# Nanobody design against a putative nucleotidyltransferase from Termititenax

A phenylalanine on a surface loop, with other aromatic side chains nearby, marked the modelled binding site on the target, a putative nucleotidyltransferase from Termititenax. All structures and binding effects described here were computed, not measured.

Target sequence: MKNETLVSDLVENLKPANPYKIVLFGSCARDEMTADSDIDLMVVLDNDDVAKTYEERAQKELAVCKLVRDINYKVALDILVYSKKELSILKDYGNFFIEEVEKTGKVIYEKGN

Starting nanobody: EVQLQASGGGFVQPGGSLRLSCAASGSLYRVNAVGWFRQAPGKEREFVSAIRIILEDGSYYADSVKGRFTISRDNSKNTVYLQMNSLRAEDTATYYCAPGHGGRRPSHYKYWGQGTQVTVSS

Predicted starting complex, target first:
Amino acid sequence: MKNETLVSDLVENLKPANPYKIVLFGSCARDEMTADSDIDLMVVLDNDDVAKTYEERAQKELAVCKLVRDINYKVALDILVYSKKELSILKDYGNFFIEEVEKTGKVIYEKGN
Amino acid sequence: EVQLQASGGGFVQPGGSLRLSCAASGSLYRVNAVGWFRQAPGKEREFVSAIRIILEDGSYYADSVKGRFTISRDNSKNTVYLQMNSLRAEDTATYYCAPGHGGRRPSHYKYWGQGTQVTVSS
């Protein structure tokens, strides 16, 4: 499966979750993929919900993971899920993972673009 | 950026208790979570416990340690603690703490330090 086909499939499968933005990061964004590499995704949902518990976050992540299950059988996916509000909170704290994703990530989908 | 240093390991008898510390060089608020992992000789690094810092409040545990270990934090000291009670021989391992975005997989965490040895023996 070529990277461009994979990216298109990911975006199409994720659209039912109403994403605001989807970002590849890690080795895939740097074109350093190996056969054993996970594909790292950040999915930002187009809402202002903030998970109140670990269980709520896990349910959000599971719902997104189900949409790409068929792809995940072929390629290991590692998916982070945040709402727009959650991303804003992380940015306000200067979160170093968000800083890294912004510096090195590849935006593969953005609503209104 | 944020470096974490694990400490507090030692020798303890079965049934005993030990408290590990994970001290950050800067503010804990720059990370999503702090995770504890352990590795025994000849085995892979396994998840022990994690605590979330910024978003949802909460902590979670591997089934093998649930009810015996408690993770906590003191933000004024930028330190996360792992209180280990009712220790067993199978808890013997090098324990590592690392910052990450959460989850149970080691790939979700970065900047692994030296670790601290815990030995549970009669």

Numbering is sequential along each chain and follows no antibody scheme. In the starting model, the nanobody's first binding loop, CDR1, lay against that phenylalanine, target Phe96. CDR2 met target helices bearing Arg57 and Leu90, and CDR3 reached a target strand bearing Asp78 and Leu80. Each step made one or more substitutions in the incumbent, the best binder so far.

Step 1. G100K replaced a CDR3 glycine that had no stable target contact. The variant was predicted to bind about as well as the incumbent and was not kept. The lysine found no partner either, while binder Arg104 gained a salt bridge to target Glu61 and binder His101 lost contact with target Leu80.

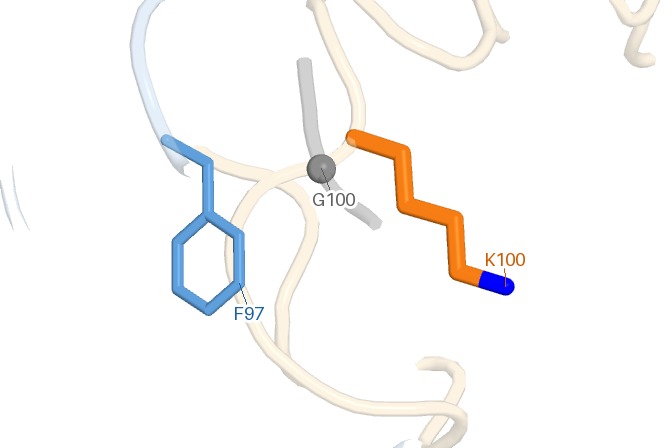
G100K near target Phe97, with the old residue gray, the new orange and the target blue. In every panel, a dashed line is a polar contact in that particular model; the text counts only contacts that most of the models share.

Step 2. H108R changed a CDR3 histidine that rested against and hydrogen-bonded to target Asp78. After the substitution, the binder gained predicted affinity and became the incumbent. Arg108 formed salt bridges with target Glu61 and Asp78 and a hydrogen bond to the backbone of target Ile79. Arginine's length and positive charge probably let it engage both acids at once.

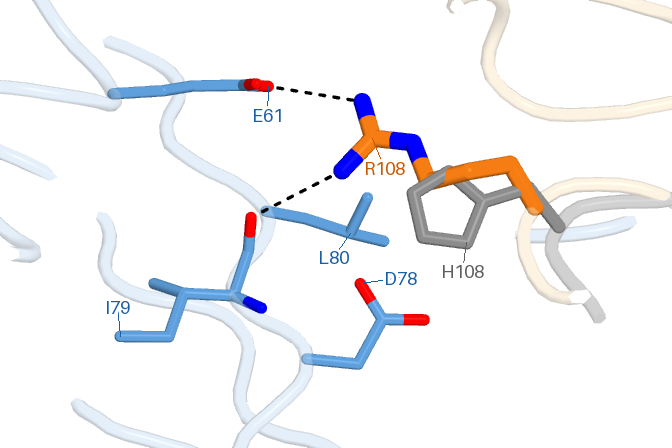
H108R with target Glu61, Asp78, Ile79 and Leu80.

Step 3. I53R altered a CDR2 isoleucine that lacked a regular target partner. The computed effect on complex formation was negligible, and the incumbent stayed. Arg53 was equally unengaged, while binder Asn32 traded hydrogen bonds to target Tyr82 and Asn95 for packing against Leu90.

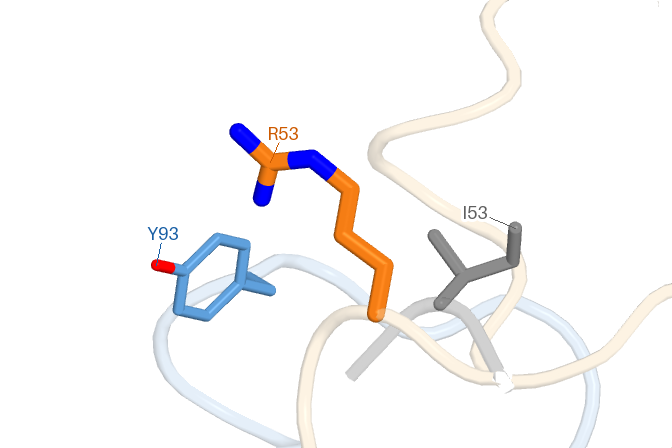
I53R beside target Tyr93.

Step 4. R104T shortened a CDR3 side chain with no persistent target contact. The variant was modelled as neither stronger nor weaker and was set aside. Thr104 also stayed clear of the target, and binder Arg105 lost a salt bridge to target Asp78 without evident cost.

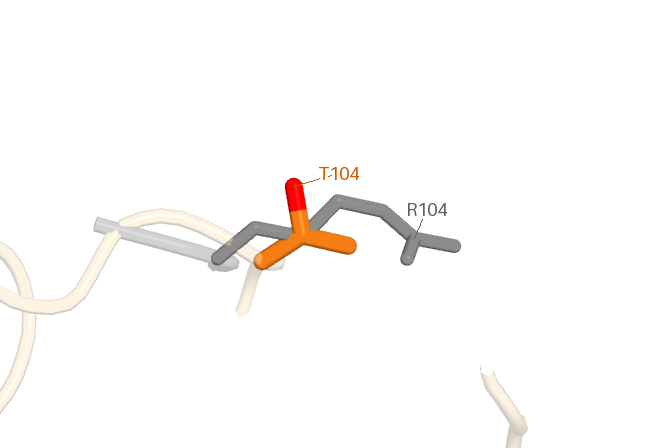
R104T, with no target residue near enough to draw.

Step 5. Y29N replaced a CDR1 tyrosine that lay against target Tyr93. Predicted affinity remained level with that of the incumbent, which was retained. Asn29 touched the same residue, suggesting that this contact did not need an aromatic ring.

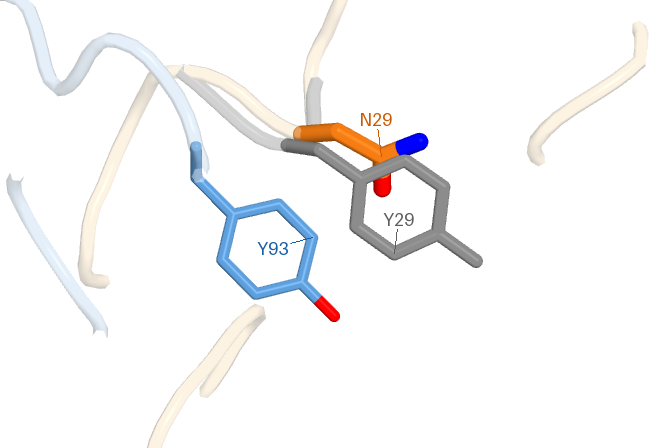
Y29N beside target Tyr93.

Step 6. I54F enlarged a CDR2 residue packed against target Leu90 and Tyr93. The consequence for modelled binding was a loss, and the substitution was dropped. Phe54 additionally reached target Ile89, but binder Leu55 left target Tyr82, Glu86 and Ile89 for Ala51. The ring may have displaced its neighbour, at a cost that a new salt bridge from binder Arg52 to target Glu61 did not offset.

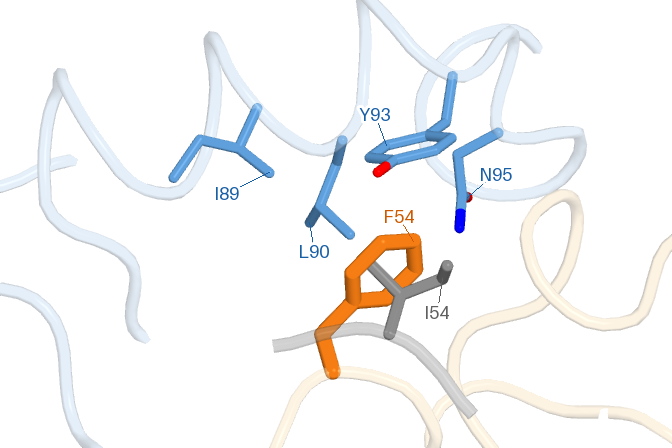
I54F among target Ile89, Leu90, Tyr93 and Asn95.

Step 7. L55F, H101G and R108D were made together. Leu55 had touched target Tyr82, Glu86, Ile89 and Leu90, His101 had covered target Leu80 and Phe97, and Arg108 had bridged the two target acids. The variant was predicted to be a far weaker binder and was discarded. It could not be placed reliably on the target. Charge repulsion at Asp108 was one possible cause, but no substitution was isolated.

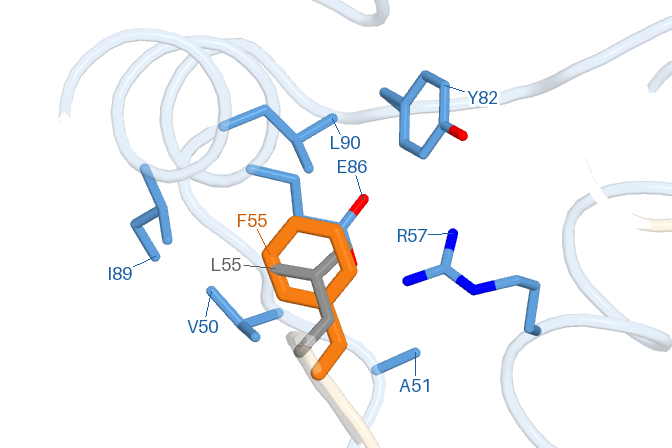
L55F with target residues including Tyr82, Glu86, Ile89 and Leu90.

Step 8. R108S removed the arginine that held target Glu61, Asp78 and Ile79. Afterwards, the binder lost predicted affinity, so arginine was retained. Ser108 made no lasting contact, presumably because a short, neutral side chain could neither reach the acids nor balance their charge.

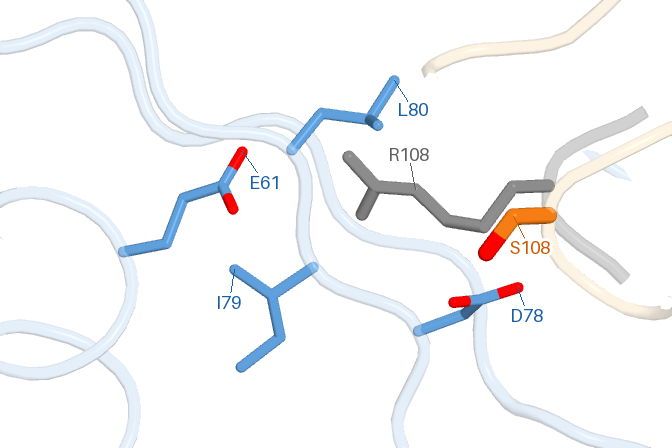
R108S with target Glu61, Asp78, Ile79 and Leu80.

Step 9. V31D, G102R and R105K changed a CDR1 valine grazing target Asn95, an unengaged CDR3 glycine and a CDR3 arginine paired with target Asp78. The computed result was a large loss of binding, and none was kept. No dependable arrangement of the complex emerged, so contacts could not identify the cause.

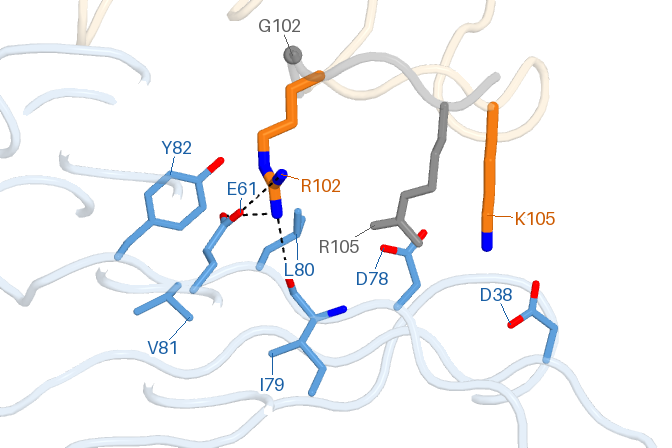
G102R and R105K with target residues including Asp38, Glu61 and Asp78.

Step 10. H101I replaced the CDR3 histidine resting on target Leu80 and Phe97. The variant was the weaker binder in the predictions and was rejected. Ile101 kept both contacts, but binder Pro99 and Lys110 lost theirs with target Phe97. A branched side chain perhaps fitted the surrounding loop less well than a flat ring.

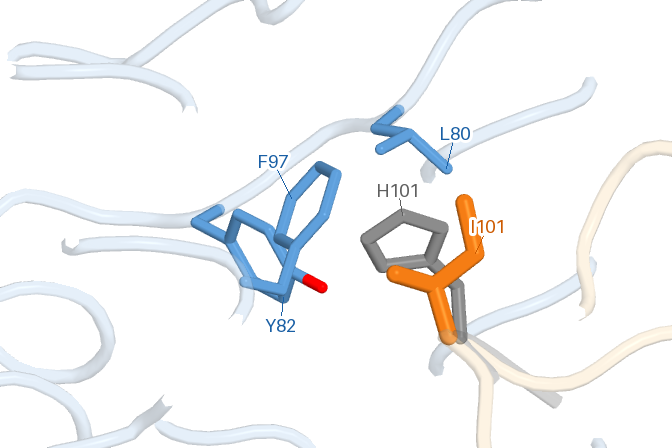
H101I with target Leu80, Tyr82 and Phe97.

Step 11. I54S put a small polar residue where isoleucine had met target Leu90 and Tyr93. Computed affinity stayed on a par with the incumbent's, and isoleucine remained. Ser54 only brushed the patch. Together with step 6, this suggested that the position tolerated lost bulk better than added bulk.

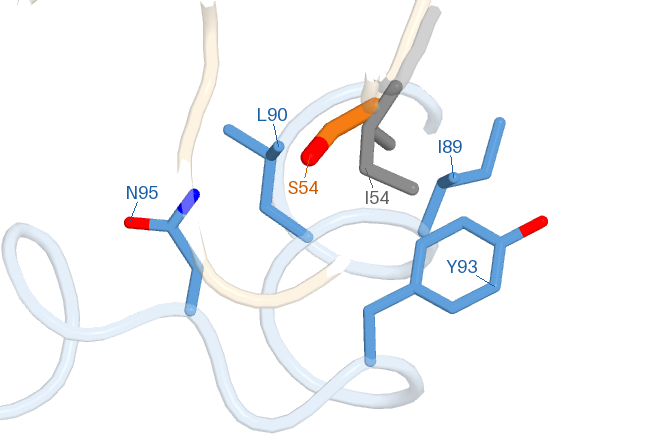
I54S among target Ile89, Leu90, Tyr93 and Asn95.

Step 12. R52N removed a CDR2 positive charge that sat close to target Arg57. The consequence for predicted complex formation was a gain, and the variant became the incumbent. Asn52 made only glancing contact with target Tyr54 and Arg57, and binder Arg30 lost a backbone hydrogen bond to target Asn95. Relief of charge repulsion was therefore the likely benefit.

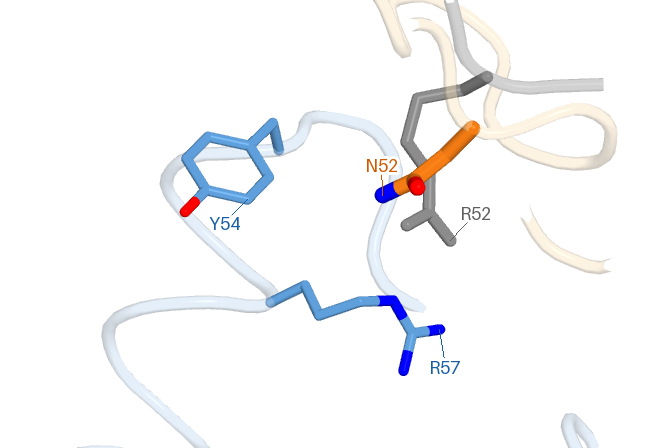
R52N beside target Tyr54 and Arg57.

Step 13. N52E, I53R and R104T were combined. Asn52 had skimmed target Tyr54 and Arg57, Ile53 had no steady partner, and Arg104 had grazed target Tyr54. The variant was predicted to be the stronger binder, and all three were carried forward. Glu52 formed a salt bridge with target Arg57, Arg53 lay against target Tyr93, and Thr104 met target Tyr54. The new charge pair was a plausible contributor, since the other two substitutions had been neutral in an earlier incumbent, but N52E was never tested alone.

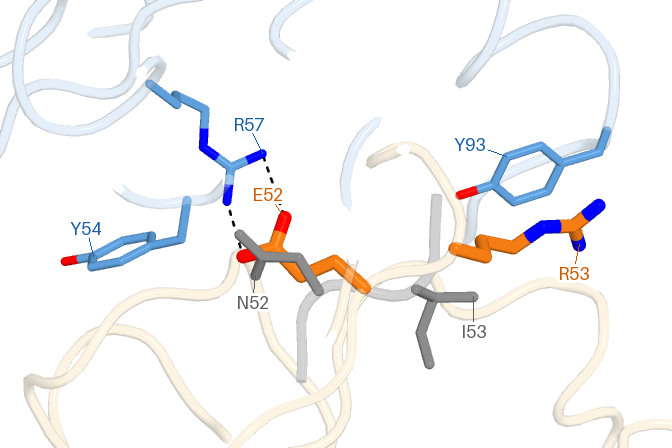
N52E and I53R with target Tyr54, Arg57 and Tyr93.

Step 14. V31I lengthened a CDR1 valine now packed against target Phe96. After this change, expected affinity was about the same, and valine stayed. Ile31 only skirted target Tyr93 and Asn95, so the valine's packing appeared dispensable.

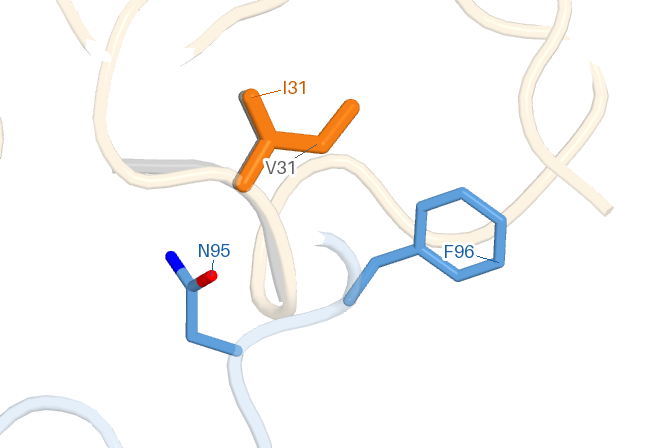
V31I beside target Asn95 and Phe96.

Step 15. R53Y, T104R and R105F altered residues that touched target Tyr93, Tyr54 and, faintly, Asp78, respectively. They made no appreciable difference to modelled binding and were not adopted. Tyr53 and Arg104 preserved the packing at their positions, while Phe105 found no partner. These positions seemed permissive, although opposing effects could have cancelled.

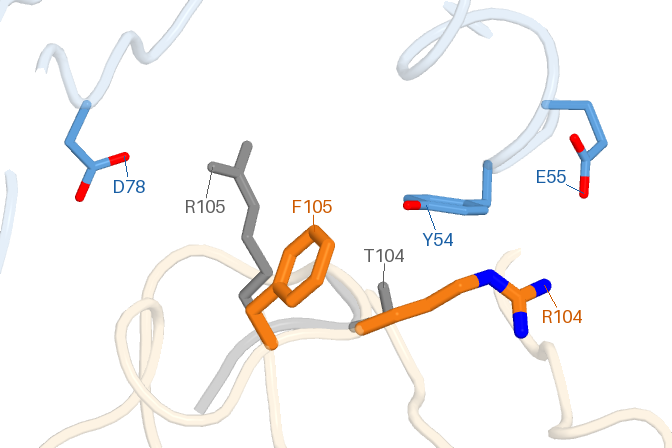
T104R and R105F with target Tyr54, Glu55 and Asp78.

Step 16. E52G, T104S and R108S trimmed the binder's partners for target Arg57, Tyr54 and the Glu61 and Asp78 pair, respectively. The variant was computed to bind far more weakly than the incumbent and was discarded. Its position on the target was uncertain. Removing salt bridges from two loops could explain the decline, consistent with step 8, but the individual shares were unknown.

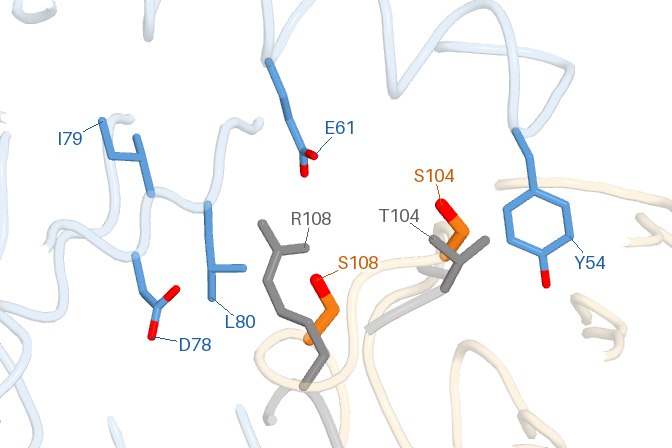
R108S and T104S with target residues including Tyr54, Glu61 and Asp78.

Step 17. S27A, N32Q and G100Y changed a CDR1 serine brushing target Phe96, a CDR1 asparagine against target Leu90 and a CDR3 glycine just reaching target Phe97. Predicted affinity then fell sharply, and the incumbent stood. The model gave no trustworthy placement. Crowding by the two larger side chains was conceivable but could not be established.

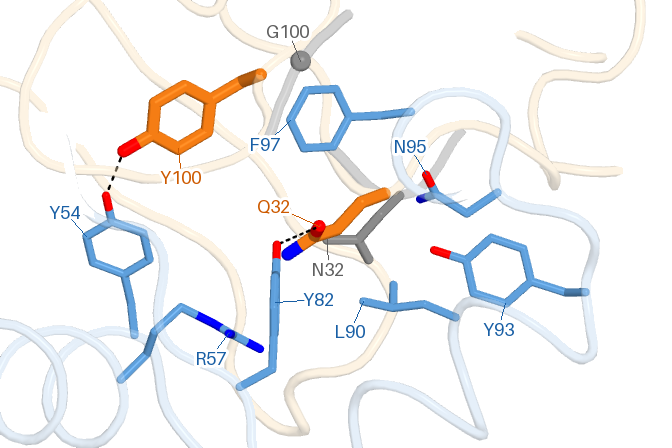
N32Q and G100Y with target residues including Tyr82, Leu90 and Phe97.

Step 18. R108Y replaced the arginine that bridged target Glu61 and Asp78, bonded to the Ile79 backbone and lay along Asp78 and Leu80. The modelled consequence was a loss of binding, so arginine stayed. Tyr108 preserved the packing and the hydrogen bond but neither salt bridge, pointing to charge as the missing ingredient.

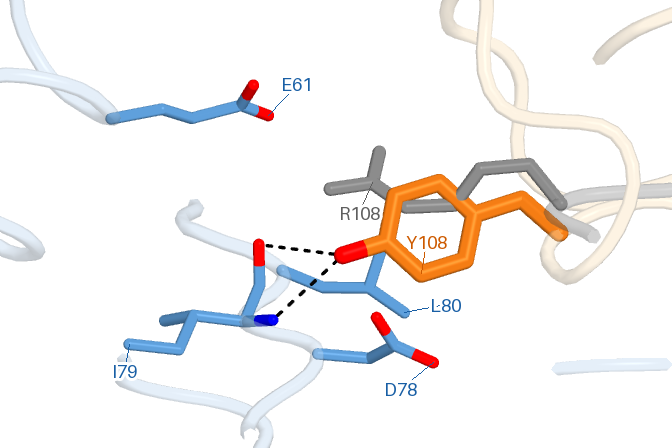
R108Y with target Glu61, Asp78, Ile79 and Leu80.

Step 19. H101D introduced an acid where histidine had covered target Leu80 and Phe97. The variant was predicted to bind more weakly and was not kept. Asp101 retained both contacts and added a backbone hydrogen bond to target Arg57, whose positive charge now lay near binder Arg108. That repulsion and the cost of placing a carboxylate on a nonpolar surface may both have contributed.

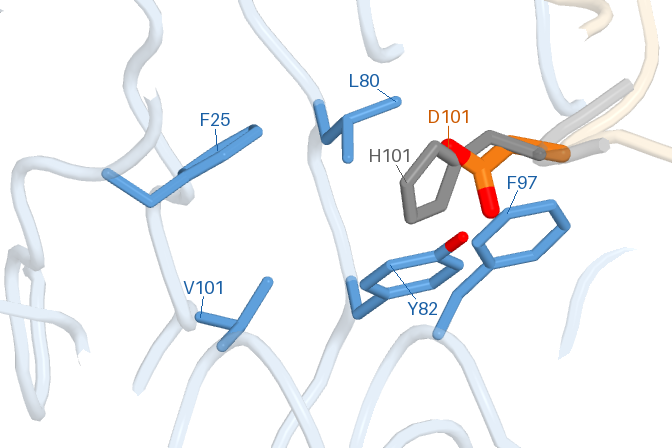
H101D with target residues including Leu80, Tyr82 and Phe97.

The best design overall came from step 13. It carried R52E, I53R, R104T and H108R relative to the start and was predicted to bind far better, with a confidently modelled interface.

Final nanobody: EVQLQASGGGFVQPGGSLRLSCAASGSLYRVNAVGWFRQAPGKEREFVSAIERILEDGSYYADSVKGRFTISRDNSKNTVYLQMNSLRAEDTATYYCAPGHGGTRPSRYKYWGQGTQVTVSS

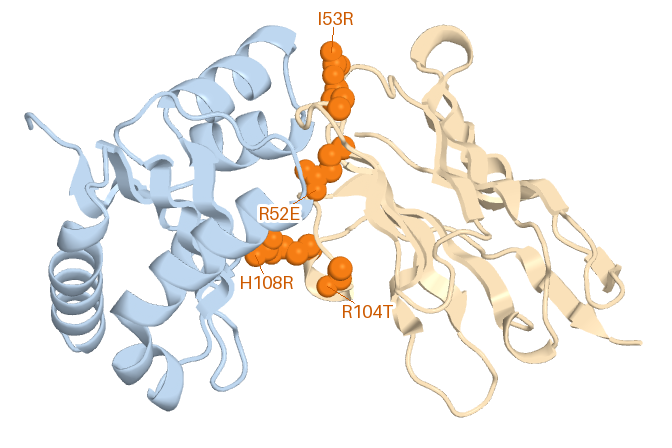
The final complex, with the target pale blue, the binder pale orange and the substituted side chains as orange spheres.

The predictions favored a binder that complemented the target's charges locally. Binder position 108 did best with arginine, spanning target Glu61 and Asp78, whereas histidine, serine and tyrosine fell short. Position 52, facing target Arg57, did better without a positive charge, and the best design placed glutamate there. Position 101 favored histidine over isoleucine or aspartate against target Leu80 and Phe97.

Around these positions, binder Ile54 and Leu55 supplied nonpolar packing, while binder Arg30, which was never varied, held target Gly94, Phe96 and Glu99. Binder positions 29, 53 and 104 appeared tolerant. The predictions argued against a bulky ring at binder position 54, a positive charge opposite target Arg57 and the removal of the positive charge that engaged the target's two acids.